Q: How does a binder grip a surface where acidic side chains, exposed backbone and greasy rings lie side by side? Burying a polar group costs it its water, so it needs a partner in return. The target here is a secreted protein, possibly just one domain of it, and the binder is a nanobody.

Target: MTGSGPPLLFLDVDGPLIPFGAPPPAGYPTYPGPGSGPSGNPLVARVDPALGRRLLGLPCELVWATTWLADANDCLSPRLGLPQLPYVDWPVVDGTKGDGQLHWKTRTLVARAAGRAFAWVDDEISPADRRWVDAHSPGPALLHRVDPRVGLTEADFTALDAWLRTV

Starting nanobody: EVQLQESGGGLVQAGGSLRLSCAASGRTFIIYIIGWFRQAPGKEREFVAEIRWSSGSTYYADSVKGRFTISRDNAKNTVYLQMNSLKPEDTAVYYCAATREARLDEYYWGQGTQVTVSS

In silico complex, binder last:
């Protein structure tokens, strides 16, 4: 038993759920979906609703870790069939605190986990992030990078599920 | 919410340069896309350039590519538009604007700053 409560999974939107970059020749697939909310971002149509069932099947507490903030609950949760999730409300950024190579989310996510085991699913994770988290996280952490060109895949879910069951 | 204040407009001769500043205050800026728009007399407001605060990614209108550069200074919470090789057709009121990725149809606007390029 490490930390209190189930492990956390910090989930980014852009990349893991909304693929971008090098689309296939016919363009990225789009999906019809309910509950889009008052979004002005047309890329929401790229979110595959089937990912929701896979996310809910993971043995963890899901937390939005995205620049979308609460809008992820308005625009994405209904499409994915997710309940309203907690989200990370990022601190006011003064722009001078990082060491330049650490992702801007990294310190905040470790603090938010507060010693609970956590996975972080994002398209922007570096070796510097892994070293810093290894040195500073009181609990176990998995920094799981996804390829933003394709987003979350079955292999990702298999790896996440396996890790989450060990903590 | 975010509040925006532009500065740096003025009169400049064709071929010259100006740097516009957009100082942002309020909530965490990491969630915003900050951009510049311009409006010449009798024309609709048009997009010029944008930068995503979180990633630093930039995008430019074709009419300004290679001449204008948008950048940010995280320490000062400020976005800059460096305008080089200015032409009389660049004459306009320039507006700083902010939006969130989830709300691309909702903008917070600054008051605007006049740029006049004389031939």
């Amino acid at each position: 038993m490490t930390g209190s409560g189930p492990p956390l999974l910090f989930l980014d939107v852009d990349g893991p759920l909304i693929p971008f970059g090098a689309p296939p020749p016919a363009g990225y697939p789009t999906y019809p979906g309910p509950g889009s909310g008052p979004s002005g971002n047309p890329l929401v149509a790229r979110v595959d609703p089937a990912l929701g069932r896979r996310l809910l099947g993971l043995p963890c507490e899901l937390v939005w870790a995205t620049t979308w903030l609460a809008d992820a609950n308005d625009c994405l949760s209904p499409r994915l069939g997710l309940p309203q999730l907690p989200y990370v409300d990022w601190p006011v950024v003064d722009g001078t605190k990082g060491d330049g190579q650490l992702h801007w989310k990294t310190r905040t996510l470790v603090a938010r986990a507060a010693g609970r085991a956590f996975a972080w699913v994002d398209d922007e994770i570096s070796p510097a992030d892994r070293r810093w988290v290894d040195a500073h996280s009181p609990g176990p952490a998995l920094l799981h990078r996804v390829d933003p060109r394709v987003g979350l895949t079955e292999a990702d879910f298999t790896a996440l599920d396996a890790w989450l069951r060990t903590v | 919410e975010v509040q925006l204040q532009e500065s740096g407009g003025g009169l400049v001769q064709a071929g010259g340069s100006l740097r516009l500043s957009c100082a942002a205050s309020g909530r965490t800026f990491i969630i915003y896309i900050i951009g510049w728009f311009r409006q010449a007399p009798g024309k609709e407001r048009e997009f010029v350039a944008e930068i995503r605060w979180s990633s630093g990614s930039t995008y430019y209108a074709d009419s300004v590519k290679g001449r204008f550069t948008i950048s940010r200074d995280n320490a000062k919470n400020t976005v800059y538009l460096q305008m080089n090789s200015l032409k009389p057709e660049d004459t306009a009121v320039y507006y700083c604007a902010a939006t969130r990725e989830a709300r691309l149809d909702e903008y917070y606007w600054g008051q605007g700053t006049q740029v006049t390029v004389s031939s």

A: Each swap tests that chemistry. All structures and binding effects here are computed predictions, not measurements. Numbering runs sequentially along each chain and follows no antibody scheme.

Q: What does I31L+E101S+L104F+D105N do in round 1?

A: Predicted binding is reduced. In the starting nanobody, I31 in CDR1 rests against target T67 and L69. In CDR3, E101 and L104 contact target N41, with E101 also near the like-charged target D14. The variant has no reliable pose, so no single swap can be blamed.

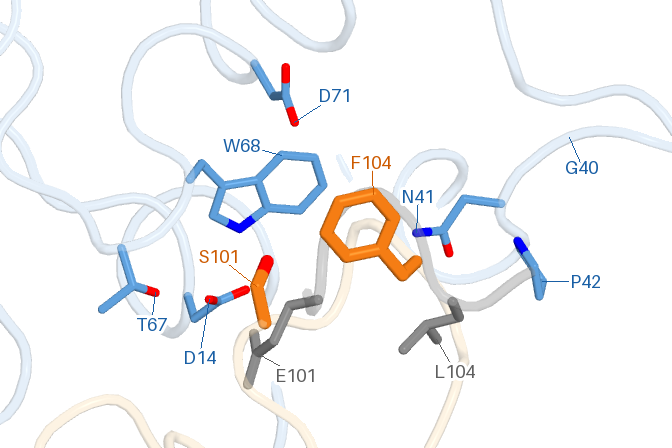
E101S and L104F near target D14, N41 and W68, with old side chains gray, new ones orange and target residues blue. Each close-up shows one of several predicted models, with close polar atoms joined by dashes; some don't hold up in repeat predictions, and the text doesn't count them.

Q: Round 2 stays within CDR1, with R27A+T28V+I31P. What happens?

A: Predicted binding falls below that of the start. Alanine cannot keep R27's salt bridge to target D89, and proline may distort the loop where I31 meets target L69. With no dependable pose, both explanations are inferences.

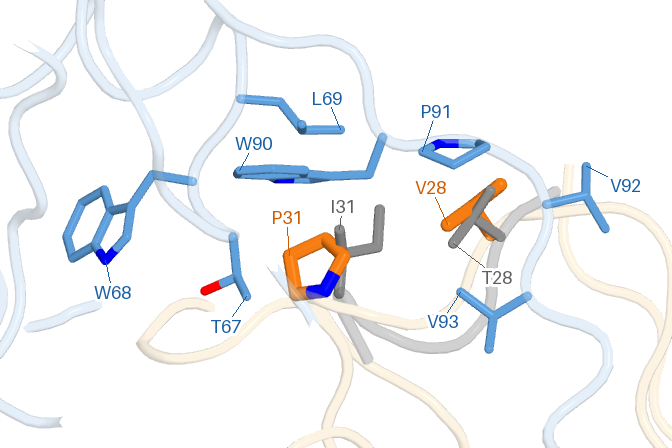
T28V and I31P overlaid on the earlier pose, near target T67, L69 and V92.

Q: And I30D+R100Y+R103K in round 3?

A: It reduces predicted binding. Originally I30 lies against target W104, both arginines pair with target D71, and R103 also reaches target D74. The variant's placement is uncertain, but putting an acid beside a ring while removing a charge partner could be costly.

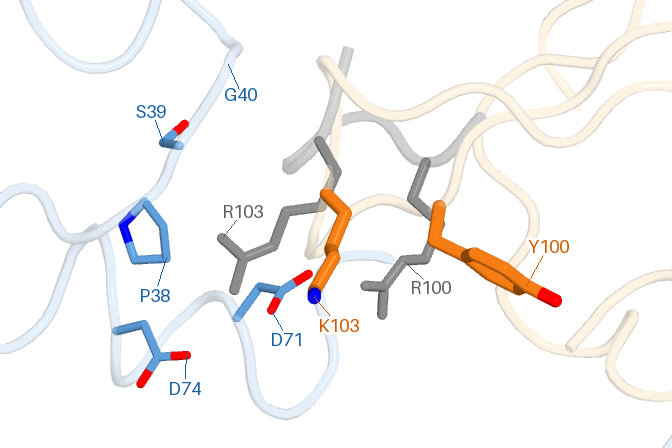
R103K and R100Y overlaid on the earlier pose, near target P38, D71 and D74.

Q: How does round 4, F29L+S57G+D105G, fare?

A: Predicted binding is reduced, and no clear pose emerges. None of the replaced residues has a steady target contact, so contacts do not explain the result.

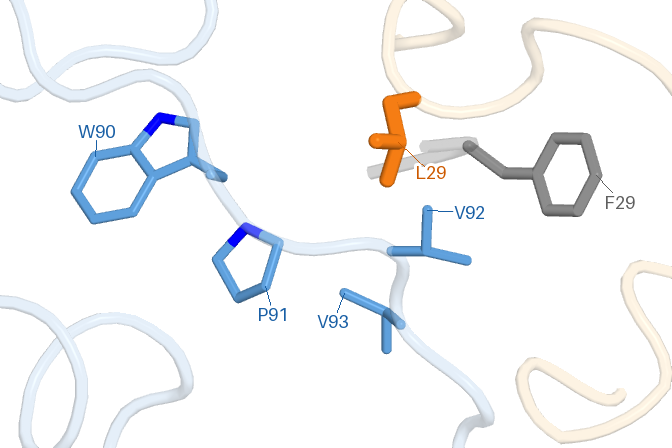
F29L overlaid on the earlier pose, with target W90 through V93.

Q: What about R103Y+L104K in round 5?

A: The pair reduces predicted binding. It gives up R103's salt bridges to target D71 and D74 and replaces the leucine touching target N41. The pose is too uncertain to reveal any substitute contacts.

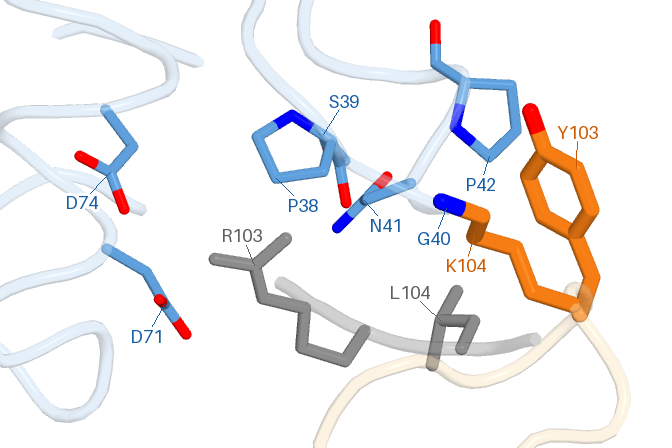
R103Y and L104K overlaid on the earlier pose, near target N41, D71 and D74.

Q: Round 6 is S57R+R103Y. What follows?

A: Again predicted binding is reduced, without a trustworthy pose. S57 in CDR2 has no steady contact to lose, so the missing R103 salt bridges may matter in this background.

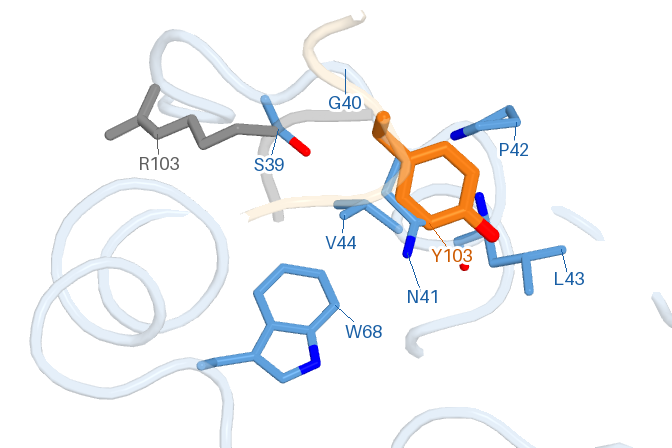
R103Y overlaid on the earlier pose, with target S39 through V44 and W68.

Q: And round 7, I30L+S54L?

A: Predicted binding is reduced. I30 and the CDR2 residue S54 both sit against target W104. Leucines may fit poorly around that ring, though the variant cannot be placed reliably.

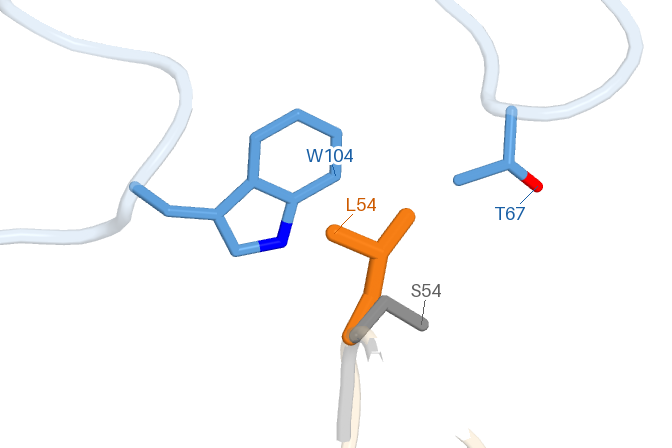
S54L overlaid on the earlier pose, near target T67 and W104.

Q: What comes of I30E+R100T+D105H in round 8?

A: Reduced predicted binding, so the start remains the best design so far. As in round 3, an acid replaces the isoleucine beside target W104 and R100's charge disappears. No firm pose separates those effects.

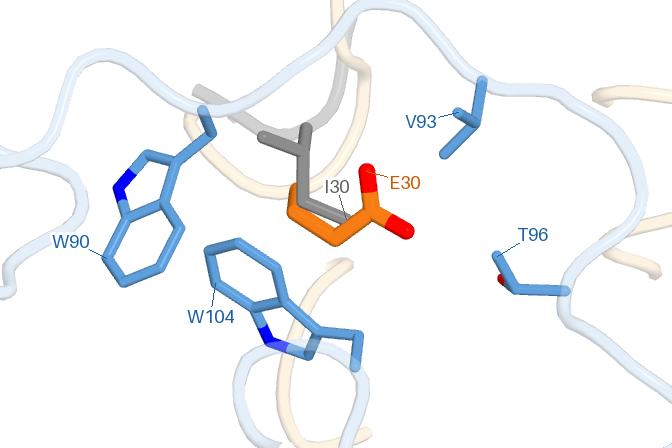
I30E with target W90, V93, T96 and W104.

Q: Round 9 brings F29L+S55N+E101Q. What is the result?

A: Predicted binding is improved, and all three swaps carry forward. Q101 hydrogen-bonds to target D14, where glutamate puts two acids together, and it also leans on target W68. Binder R52 gains a salt bridge to the same aspartate. N55 in CDR2 hydrogen-bonds to target E124, while L29 has no steady contact. Relief of repulsion is a plausible contributor, although no swap is tested alone.

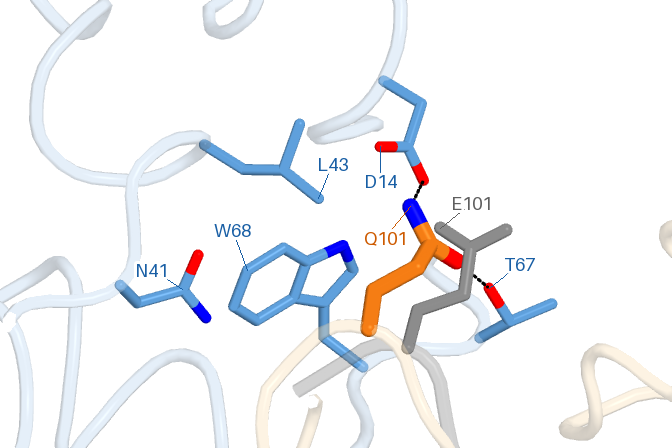
E101Q among target D14, N41, L43 and W68.

Q: What does S57R+T99R+R103Y+L104K do in round 10?

A: It improves predicted binding and becomes the best design so far. R57 settles against target F20, as arginine's long, flat-tipped side chain can on an aromatic ring. K104 touches target P42 and makes a backbone-to-backbone hydrogen bond with target S39. Y103 trades the salt bridge with target D71 for packing, and R99 finds no steady partner. Three of these swaps appear in the losses of rounds 5 and 6, so their effect seems to depend on the surrounding sequence.

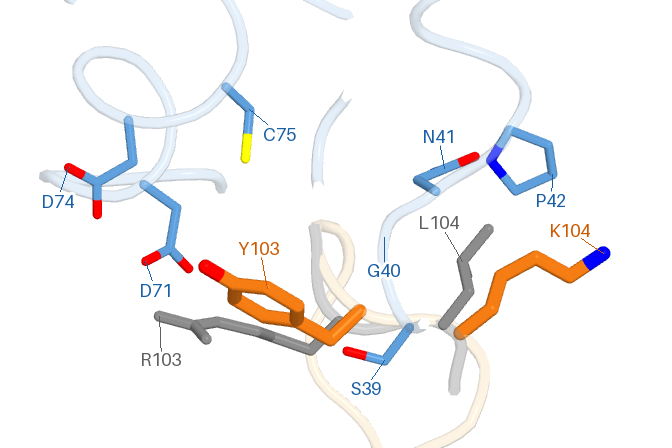
L104K and R103Y near target S39, P42 and D71.

Q: And R52H+Q101H+A102L+K104N in round 11?

A: Predicted binding is sharply reduced. Neither histidine keeps its predecessor's bond to target D14, although binder R57 now pairs with that acid. N104 only grazes target S39. L102 reaches target C75 but lacks alanine's backbone bond to target N41 and its contact with target W68. The pose shifts, perhaps because leucine needs more room.

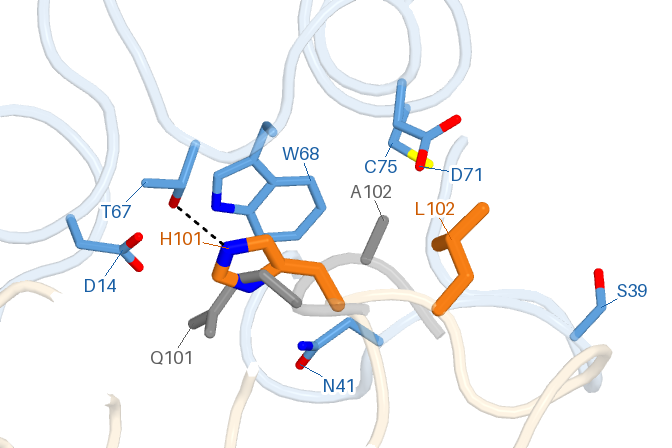
Q101H and A102L among target D14, N41, W68 and C75.

Q: How about round 12, R27Y+I31Y+N55E+Y103F?

A: There is a large reduction in predicted binding. E55 replaces a hydrogen bond to target E124 with a meeting of like charges, a likely penalty. F103 lies against target S39 instead of D71, and Y27 has no steady contact. Y31 gains packing and a backbone hydrogen bond at target W90, so new contacts alone do not ensure a better design.

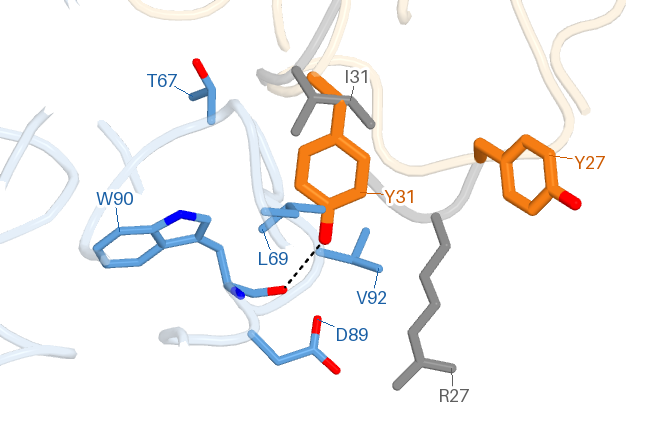
I31Y and R27Y near target L69, W90 and V92.

Q: Round 13 is R52Y+E106Y. How does it compare?

A: Predicted binding is improved, and both swaps are kept. The contacts do not readily explain it. Y52 loses the salt bridge to target D14 and merely brushes target L43, Y106 loses a hydrogen bond to target S39, and N55 loses its bond to target E124. The one new bond joins binder R100 to the backbone of target W68.

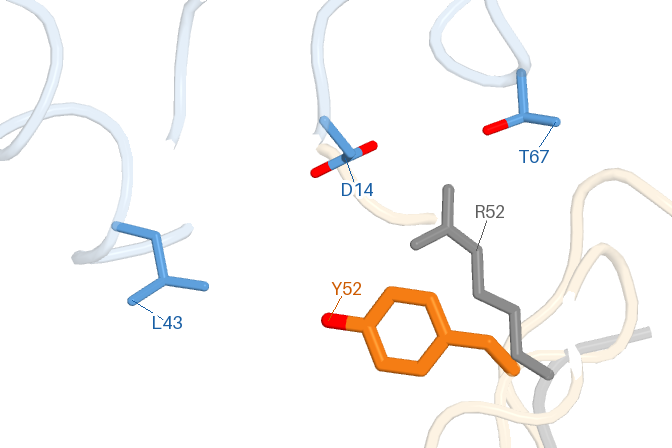
R52Y near target D14, L43 and T67.

Q: What happens with R57G+Y103G in round 14?

A: Predicted binding is greatly reduced, and the pose becomes uncertain. Glycine removes R57's packing against target F20, whereas Y103 has only glancing contacts by now. The lost packing, looser loops or both could be responsible.

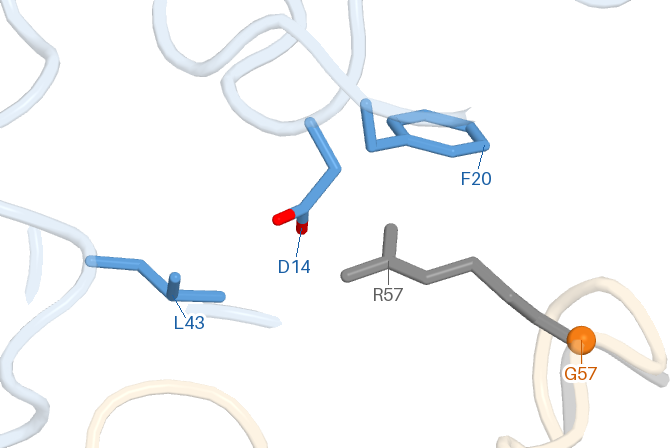
R57G overlaid on the earlier pose, near target D14, F20 and L43.

Q: And T28N+Y103S in round 15?

A: This pair improves predicted binding, giving a new best design so far. Two residues that hardly touch the target become hydrogen-bond partners: N28 for the backbone of target W90 and P91, and S103 for that of target S39. Short polar side chains plausibly suit these exposed loops. Binder R100 also gains a bond to the backbone of target T67, a residue that I31 stops touching.

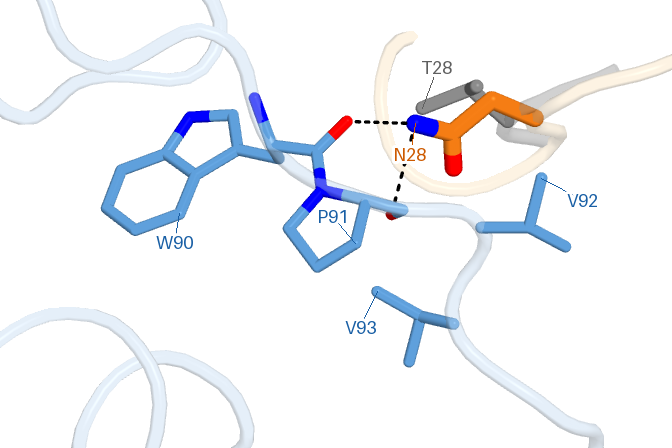
T28N beside target W90, P91, V92 and V93.

Q: What does round 16, R57S+K104L, give?

A: Strongly reduced predicted binding. S57 scarcely reaches target F20. L104 still lies against target P42 and adds target N41, but lysine's hydrogen bonds to the backbone of target P38 and S39 are gone. Either loss could matter.

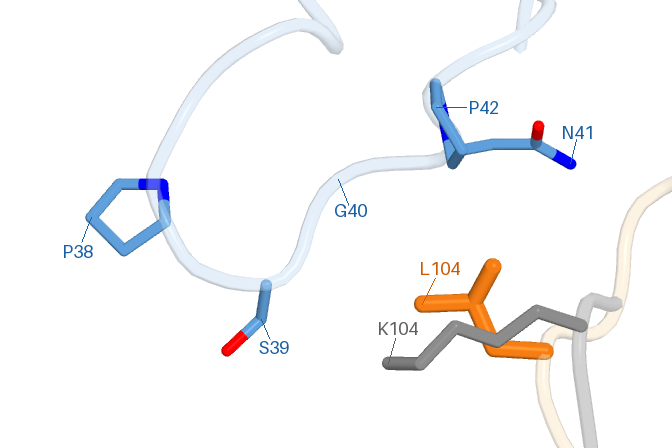
K104L beside the target stretch from P38 to P42.

Q: And N28T+R57S+Q101E+S103R in round 17?

A: Predicted binding is reduced by a wide margin. E101 puts an acid back beside target D14, even though it hydrogen-bonds to target T67 and W68. T28 and R103 lose the bonds their predecessors make to target backbone, and S57 loses contact with target F20.

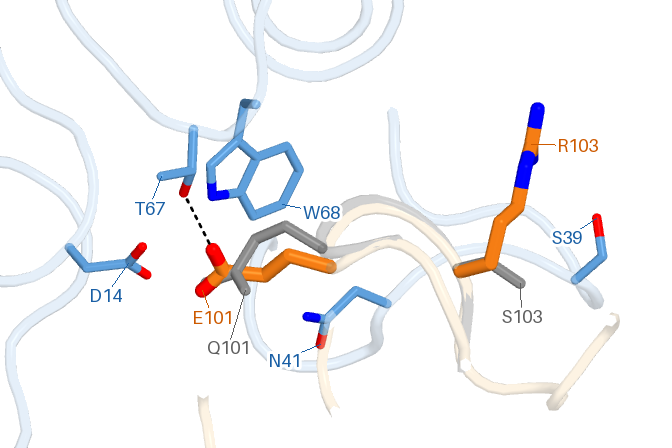
Q101E and S103R near target D14, S39, T67 and W68.

Q: How does R27N+R57S+D105N fare in round 18?

A: It too reduces predicted binding sharply. R27 has little contact to lose, but N105 gives up aspartate's hydrogen bond to target S39, and S57 only skims target F20. Every variant that removes R57 fares far worse, which suggests that it matters, though it never changes alone.

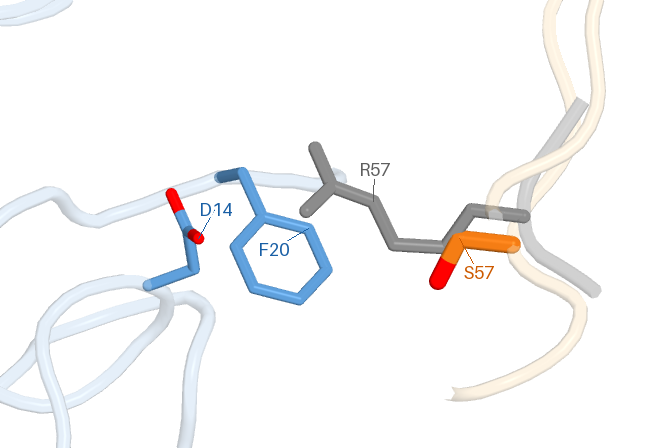
R57S near target D14 and F20.

Q: Which design is best overall?

A: The one from round 15, whose predicted binding is greatly improved over the start and whose interface is modelled with confidence. It carries T28N+F29L+R52Y+S55N+S57R+T99R+E101Q+R103S+L104K+E106Y.

Its sequence: EVQLQESGGGLVQAGGSLRLSCAASGRNLIIYIIGWFRQAPGKEREFVAEIYWSNGRTYYADSVKGRFTISRDNAKNTVYLQMNSLKPEDTAVYYCAARRQASKDYYYWGQGTQVTVSS

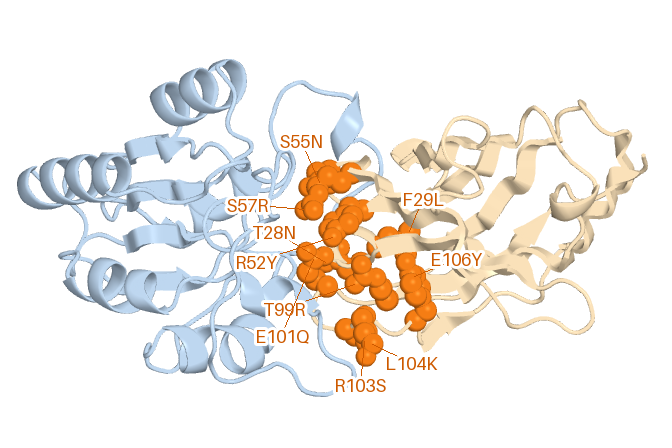
The whole final complex, with the target pale blue, the binder pale orange and side chains that differ from the start as orange spheres.

Q: So what does this target want from a binder?

A: The predictions favor a CDR3 rich in hydrogen bonds to target backbone. Binder R100 bonds to target T67 and W68 while pairing with target D71, neutral Q101 meets target D14, and small A102 fits against target W68. Polar S103, K104 and D105 hold the loop around target S39.

Elsewhere, they favor amides at binder positions 28 and 55, facing the target's W90 backbone and E124 respectively. Packing comes from I30 and S54 on target W104, I31 on target L69, and the long R57 on target F20.

Since the swaps come in groups, the cautions are inferences: avoid acids at binder positions 30, 55 and 101, extra bulk at 54 and 102, and shortening the arginine at 57.